The target is a nucleoside deaminase from Actinomycetota.

Target sequence: MLDELEPPMRRALELAWEAYRAGSFPVGSVITDPRGDIVVEGRNRAGEGEAPPGRMRNSAIAHAEVDALSQLPMGEYSQHTLYTSLEPCLLCRSAMVMTHIGTVHFLAADSLCEGLDRLPEINGHASRRHPTMAGPGHGVVAEFAGTLPMAVLLLFNRDGTTAAHYAQHAPSRVAAARRILDEDLWPPRRLSLEAAIDHLSPVLSG

Starting nanobody, numbered sequentially rather than by an antibody scheme: EVQLVESGGGLVQAGGSLRLSCVASGITSSSGSGAWYRQPPGNERDWVATIFMGMTKYADSVKGRFTVSRDNAKNTLYLQMNSLEPEDTATYYCWDMPREIWGQGTLVTVSS

Every structure and binding outcome here is a computed prediction, and none has been checked by experiment.

## Design 1: Ser31Asn/Met53Arg

In the nanobody's CDR1, Ser31 rests against target Glu48. In CDR2, Met53 lies among target Ser24, Phe25, Ala46, Gly47 and Phe156. With Ser31Asn/Met53Arg, predicted binding deteriorates sharply relative to the starting design, which remains the running best.

The variant cannot be placed reliably on the target. I suspect the arginine, since it brings a charge into largely nonpolar surroundings that suit methionine, but the two mutations are not separated here.

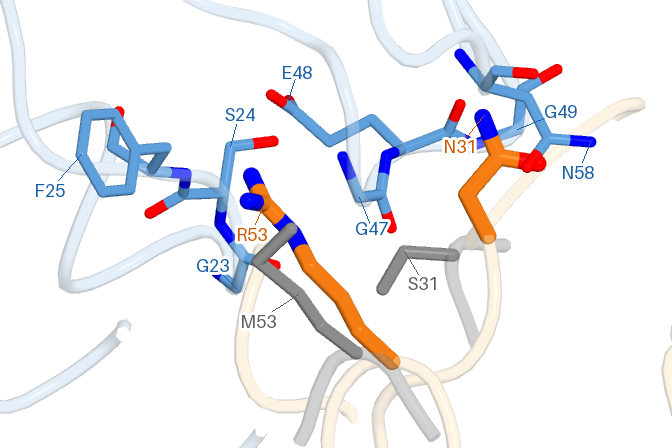
Met53Arg and Ser31Asn laid onto the earlier pose, with old side chains gray, new ones orange, and target residues including Phe25, Gly47 and Glu48 blue. Throughout, dashed lines are the polar contacts of just the one model drawn; the text goes by what most predictions agree on, which may be fewer bonds.

## Design 2: Ser29Val/Phe52Ala

Ser29 in CDR1 only grazes target Gly49 and Glu50, whereas Phe52 in CDR2 sits against target Tyr20, Gly23, Val152 and Trp186. Carrying Ser29Val/Phe52Ala, the nanobody is predicted to bind more readily, and this becomes the running best.

Val29 just brushes target Gly49, and Ala52 has only slight contact with target Gly23 and Trp186. The nanobody's Pro98 now meets target Glu48, while its Gly32 loses a backbone hydrogen bond to target Gly47. These contacts do not readily explain the gain. Removing the ring may let the loops settle differently, though the valine could also contribute.

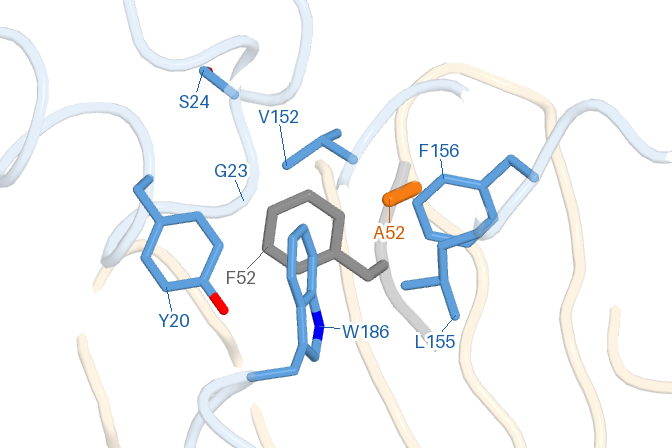
Phe52Ala with target Tyr20, Gly23, Val152 and Trp186.

## Design 3: Gly32Asn

Gly32 in CDR1 lightly touches the target loop running through Gly47, Glu48 and Gly49. As a result of Gly32Asn, predicted affinity drops steeply, and design 2 stays the running best.

No dependable binding geometry emerges. Glycine takes little room and allows unusual backbone angles, so in this version of the nanobody a side chain may crowd the target loop or reshape CDR1.

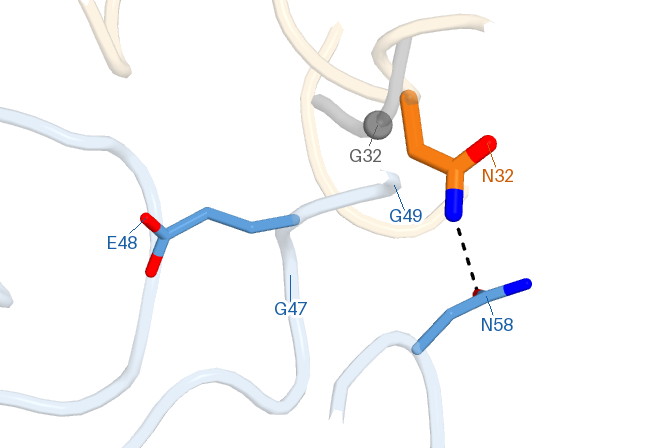
Gly32Asn beside target Gly47, Glu48, Gly49 and Asn58.

## Design 4: Val29Ser/Gly32Leu/Met55Leu

Val29 skims target Gly49, Gly32 skims target Gly47 through Gly49, and Met55 in CDR2 leans on target Phe156. For Val29Ser/Gly32Leu/Met55Leu, computed binding falls far below the running best, so none of these is kept.

The modelled complex is too uncertain to read. Serine at 29 was compatible with the starting interface, and leucine is a mild replacement for methionine. That leaves Leu32, a bulky hydrophobe beside a polar loop, as the likeliest culprit.

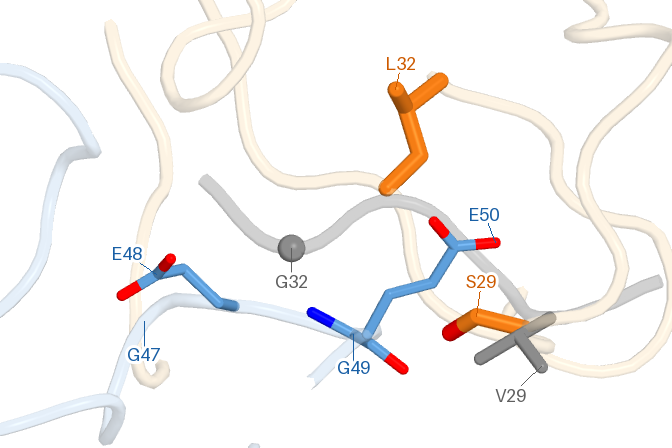
Gly32Leu and Val29Ser laid onto the earlier pose, near target Gly47 through Glu50.

## Design 5: Val29Glu/Met55Phe

Here the mutations replace Val29, at the fringe near target Gly49, and Met55, which contacts target Phe156. With Val29Glu/Met55Phe, the nanobody is expected to bind much less readily, and design 2 stands.

There is no trustworthy pose to inspect, and either change could be responsible. Glu29 would bring negative charge toward target Glu48 and Glu50, while a rigid ring at 55 may not fit against target Phe156 as a flexible methionine does.

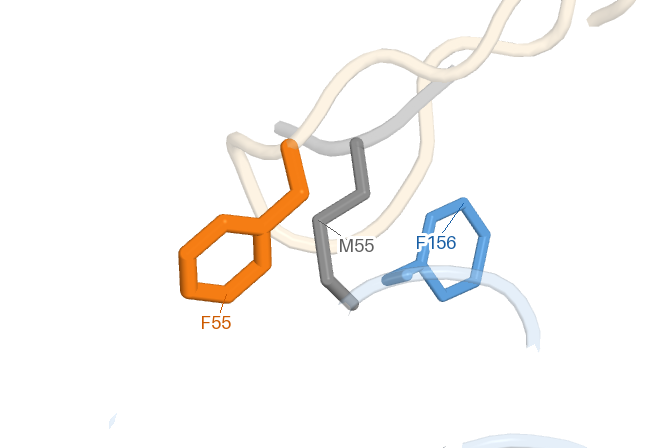
Met55Phe next to target Phe156.

## Design 6: Ser33Lys/Met53Trp/Glu100Trp

Ser33 in CDR1 hydrogen-bonds to the backbone of target Gly23 and Gly47. Met53 nestles against target Ser24, Phe25, Ala46 and Gly47, and Glu100 in CDR3 forms salt bridges with target Arg21 and Arg190. Following Ser33Lys/Met53Trp/Glu100Trp, predicted affinity decreases greatly, leaving the running best unchanged.

The prediction finds no convincing way to dock this variant. Each mutation has a plausible cost: lysine and tryptophan add bulk where Ser33 and Met53 lie close to the target backbone, and Trp100 cannot pair with the arginines.

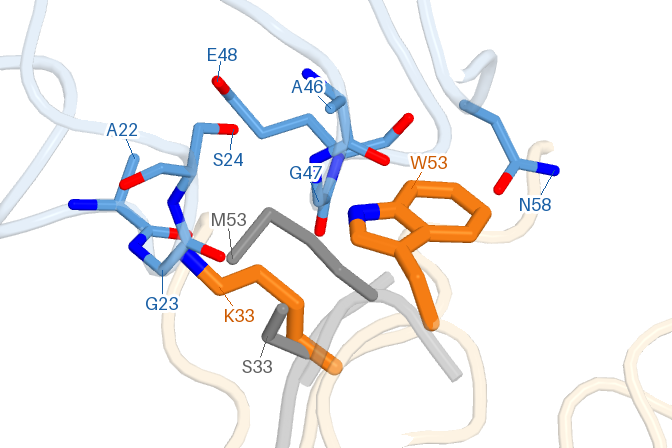
Met53Trp and Ser33Lys laid onto the earlier pose, among target Gly23, Ser24, Ala46 and Gly47.

## Design 7: Arg99Lys/Glu100Pro

These CDR3 neighbours both make salt bridges, Arg99 with target Glu50 and Glu100 with target Arg21 and Arg190. With Arg99Lys/Glu100Pro, modelled binding deteriorates severely against the running best, and the pair is dropped.

The nanobody's placement is again uncertain. Lysine retains the positive charge at 99, if with less reach. Proline removes the negative charge at 100 and constrains the backbone, so it is probably the more disruptive change.

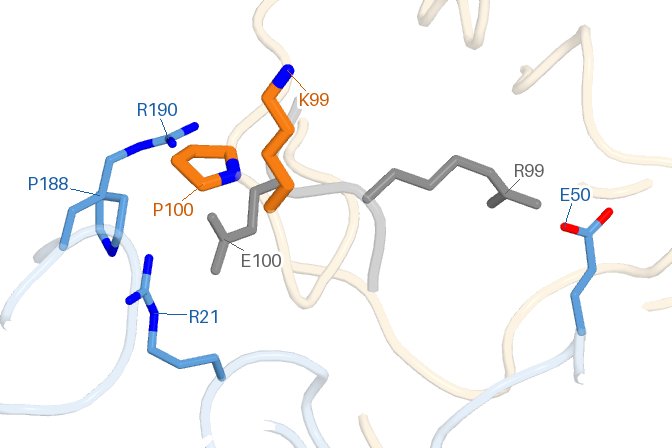
Arg99Lys and Glu100Pro laid onto the earlier pose, with target Arg21, Glu50, Pro188 and Arg190.

## Design 8: Lys57Ser

Lys57 in CDR2 lies against target Leu155. With Lys57Ser alone, the nanobody is predicted to bind far more readily, making this the new running best.

Ser57 hydrogen-bonds to the backbone of target Leu155 and contacts both that residue and target Phe156. The nanobody's framework Trp47 now reaches target Leu155 as well. The short side chain probably lets this face of the nanobody close onto the target helix, and losing a positive charge near target Arg158 may help too.

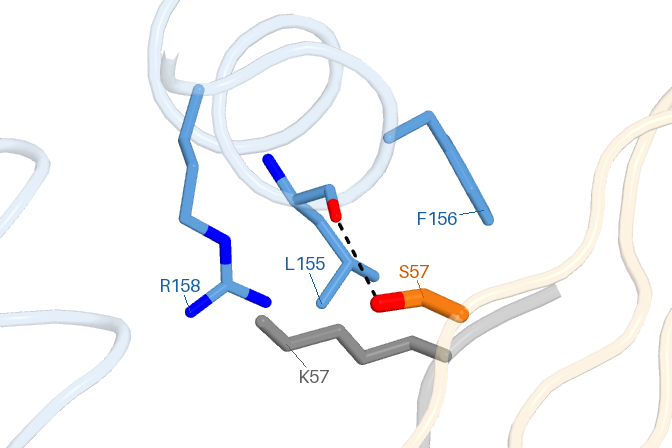
Lys57Ser with target Leu155, Phe156 and Arg158.

## Design 9: Gly32Asn/Gly34Met/Met55Leu

Gly32 still only brushes target Gly47 through Gly49, Gly34 has no consistent contact with the target, and Met55 rests on target Phe156. As a result of Gly32Asn/Gly34Met/Met55Leu, predicted affinity increases, and all three pass into the running best.

Asn32 hydrogen-bonds to the backbone of target Gly49, Leu55 keeps the contact with target Phe156, and Met34 makes no lasting contact across the interface. The same asparagine fared very poorly in design 3, so its effect evidently depends on context. Ser57 may have secured the pose, or Met34 may support CDR1 from within, but no single mutation can take the credit.

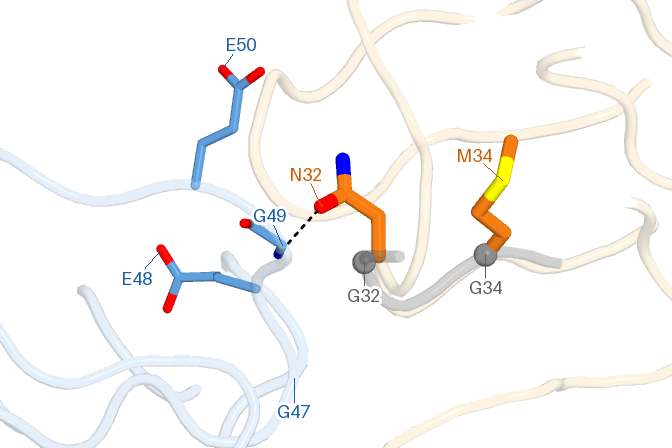
Gly32Asn and Gly34Met near target Gly47 through Glu50.

## Design 10: Ser33Asn

Ser33 fits against target Gly23 and hydrogen-bonds to the backbone of both that residue and target Gly47. For Ser33Asn, computed binding is much poorer than for the running best, which remains design 9.

Asn33 keeps those bonds and adds others to target Ser24 and the backbone of target Ala22. Meanwhile the nanobody's Ser31 trades its hydrogen bond to target Asn58 for a backbone bond to target Gly49. Extra hydrogen bonds therefore guarantee nothing. The larger side chain may strain CDR1 in a space sized for serine, though the contacts alone do not account for so large a loss.

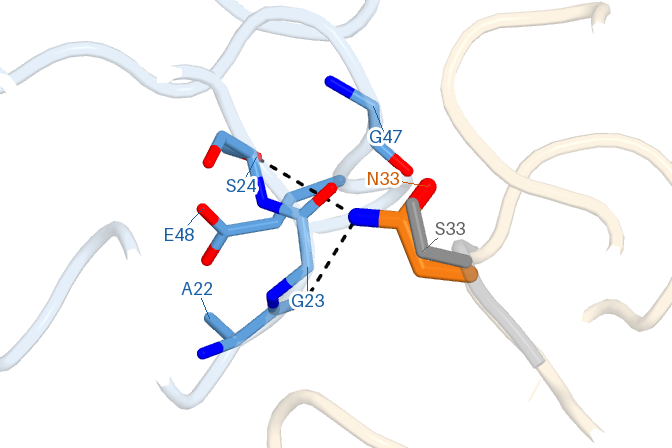
Ser33Asn among target Ala22, Gly23, Ser24 and Gly47.

## Design 11: Asn32Gly/Thr50Asp

Asn32 bonds to the backbone of target Gly49, and Thr50 in CDR2 sits against target Leu155 and Phe156. Given Asn32Gly/Thr50Asp, the nanobody is expected to bind far less readily, and neither mutation is retained.

No reliable complex is predicted. Reverting position 32 gives up a hydrogen bond, but glycine served there in design 8. I would look first at Asp50, since burying a carboxylate against leucine and phenylalanine is costly.

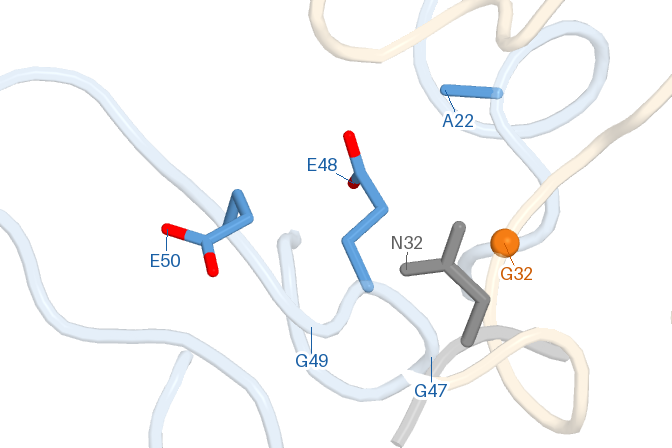
Asn32Gly with target Ala22 and Gly47 through Glu50.

## Design 12: Ser33Asn/Ala52Phe/Ser57Lys

Ser33 bonds to the backbone of target Gly23 and Gly47, and Ala52 now touches target Phe156. Ser57 contacts target Leu155 and Phe156 and bonds to the former's backbone. After Ser33Asn/Ala52Phe/Ser57Lys, predicted affinity decreases steeply, so design 9 keeps its place.

The nanobody shifts on the target. Asn33 bonds to the backbone of target Ala22, Gly23 and Gly47, and Phe52 spreads across target Leu155, Phe156 and Trp186. Lys57 still touches target Leu155 but lacks the hydrogen bond. The nanobody's Asn32 also loses its bond to target Gly49, and its Tyr37 leaves target Pro188. Asn33 and Lys57 each compare badly with serine in isolation, so the loss need not come from Phe52.

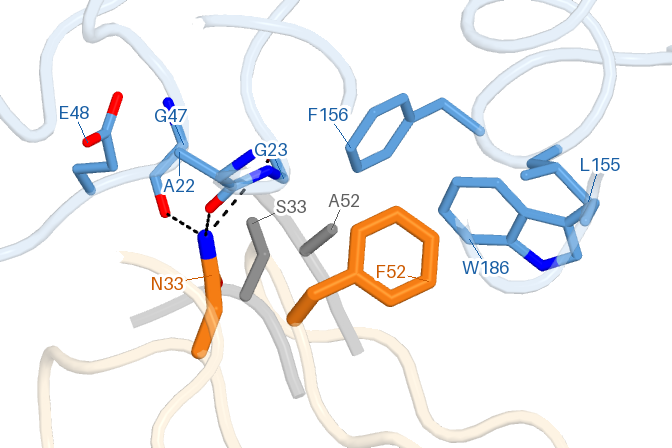
Ser33Asn and Ala52Phe with target Gly23, Gly47, Leu155, Phe156 and Trp186.

## Design 13: Thr50Ala/Tyr58Phe/Glu100Val

Thr50 contacts target Leu155 and Phe156, Tyr58 has no regular partner on the target, and Glu100 pairs with target Arg21 and Arg190. With Thr50Ala/Tyr58Phe/Glu100Val, modelled binding deteriorates relative to the running best, and the set is discarded.

Ala50 reaches only target Phe156, and neither Phe58 nor Val100 engages the target consistently. The nanobody's Tyr37 and Trp102 both come away from target Pro188, and its Met53 from target Gly47. The lost salt bridges and thinner nonpolar packing probably share the blame.

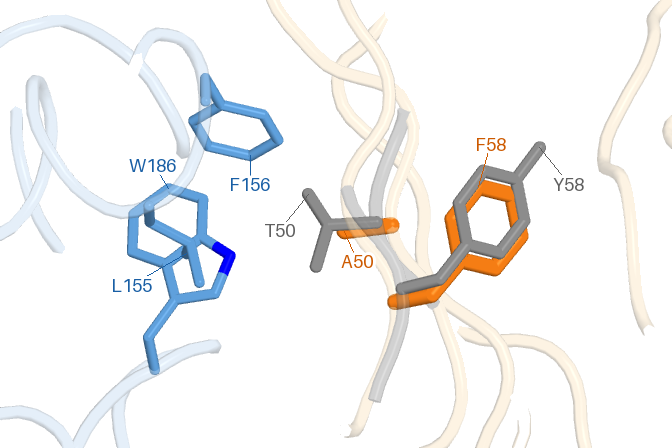
Thr50Ala and Tyr58Phe with target Leu155, Phe156 and Trp186.

## Design 14: Ser33Arg/Glu100Asp

Ser33 ties CDR1 to the backbone of target Gly23 and Gly47, while Glu100 bridges target Arg21 and Arg190. Carrying Ser33Arg/Glu100Asp, the nanobody is predicted to bind less readily, and design 9 remains the running best.

Arg33 still touches target Gly23 and keeps the main-chain bond to target Gly47, but the serine's side-chain hydrogen bonds are gone. The shorter Asp100 pairs with target Arg189 instead of the original arginines. The nanobody's Met53 loses target Ser24 and Phe25, and its Tyr37 loses target Pro188. Together these suggest a looser fit, even with the negative charge preserved.

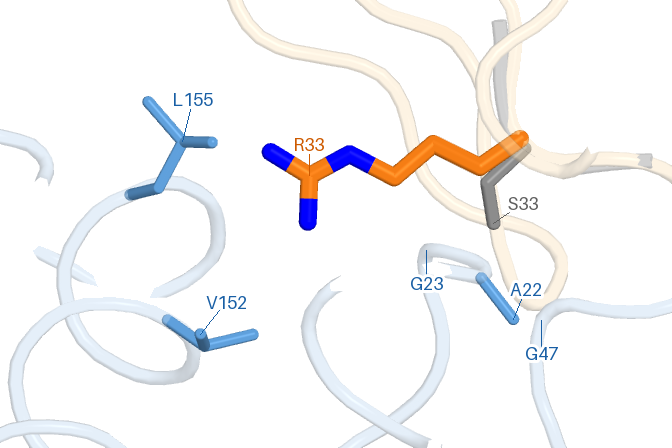
Ser33Arg with target Ala22, Gly23, Gly47, Val152 and Leu155.

## Design 15: Ser30Thr/Ser33Arg

Ser30 in CDR1 makes only glancing contact with target Gly49, and Ser33 bonds to the backbone of target Gly23 and Gly47. As a result of Ser30Thr/Ser33Arg, predicted affinity decreases greatly, and both are dropped.

Thr30 is as peripheral as the serine it replaces. Arg33 again lacks the side-chain hydrogen bonds, and the nanobody's Met53 again pulls away from target Ser24 and Phe25. That repetition points to the arginine as disturbing Met53. The contacts do not explain why the loss exceeds that of design 14.

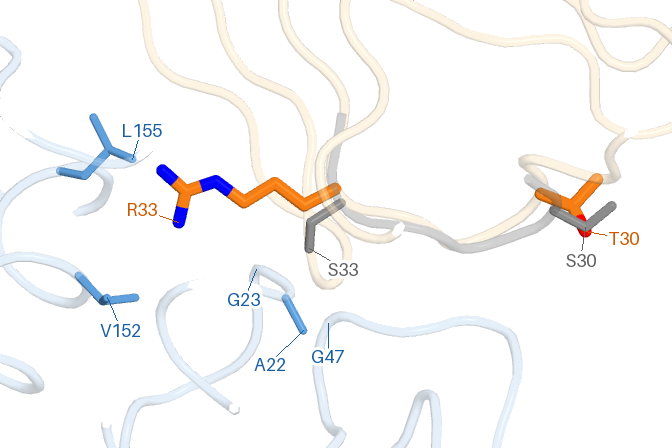
Ser33Arg and Ser30Thr with target Ala22, Gly23, Gly47, Val152 and Leu155.

## What the predictions favor

The best design overall is design 9, which differs from the start by Ser29Val/Gly32Asn/Gly34Met/Phe52Ala/Met55Leu/Lys57Ser. Its interface is modelled with confidence, and its predicted binding is far better than the starting nanobody's.

Final sequence: EVQLVESGGGLVQAGGSLRLSCVASGITVSSNSMAWYRQPPGNERDWVATIAMGLTSYADSVKGRFTVSRDNAKNTLYLQMNSLEPEDTATYYCWDMPREIWGQGTLVTVSS

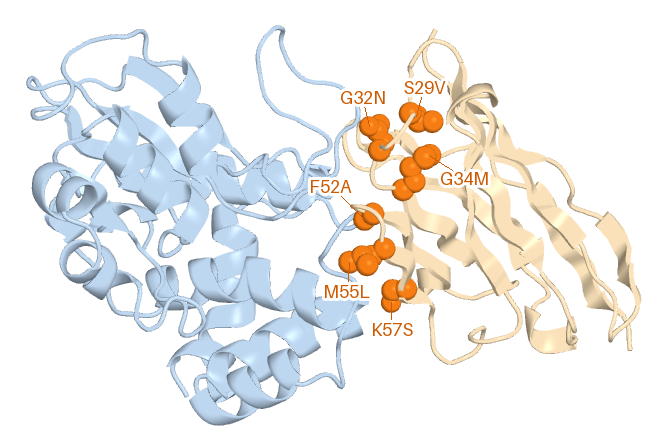
The whole final complex, with the target pale blue, the nanobody pale orange, and side chains that differ from the start as orange spheres.

The predictions favor small hydroxyl side chains where the nanobody meets the target's backbone. Single mutations support this at Ser33, between target Gly23 and Gly47, and at Ser57, beside target Leu155. Asn32 can add a bond to target Gly49, but it is favored only in the company of Met34, Leu55 and Ser57.

Around target Leu155 and Phe156, the preferred surface is uncharged and mostly compact: the nanobody's Thr50, Ala52 and Leu55, flanked by its Trp47. Its flexible Met53 fills the space by target Ser24 and Phe25. Further along, the nanobody's Tyr37, Trp95 and Trp102 gather around target Pro188, and its Glu100 has the charge and length to reach target Arg21 and Arg190.

The clearest things to avoid are side chains larger than serine at nanobody position 33 and lysine at 57. On evidence from combined mutations only, the predictions also disfavor charge at 50 or 53, aromatic bulk at 53 or 55, leucine at 32, glutamate at 29, and replacing Glu100.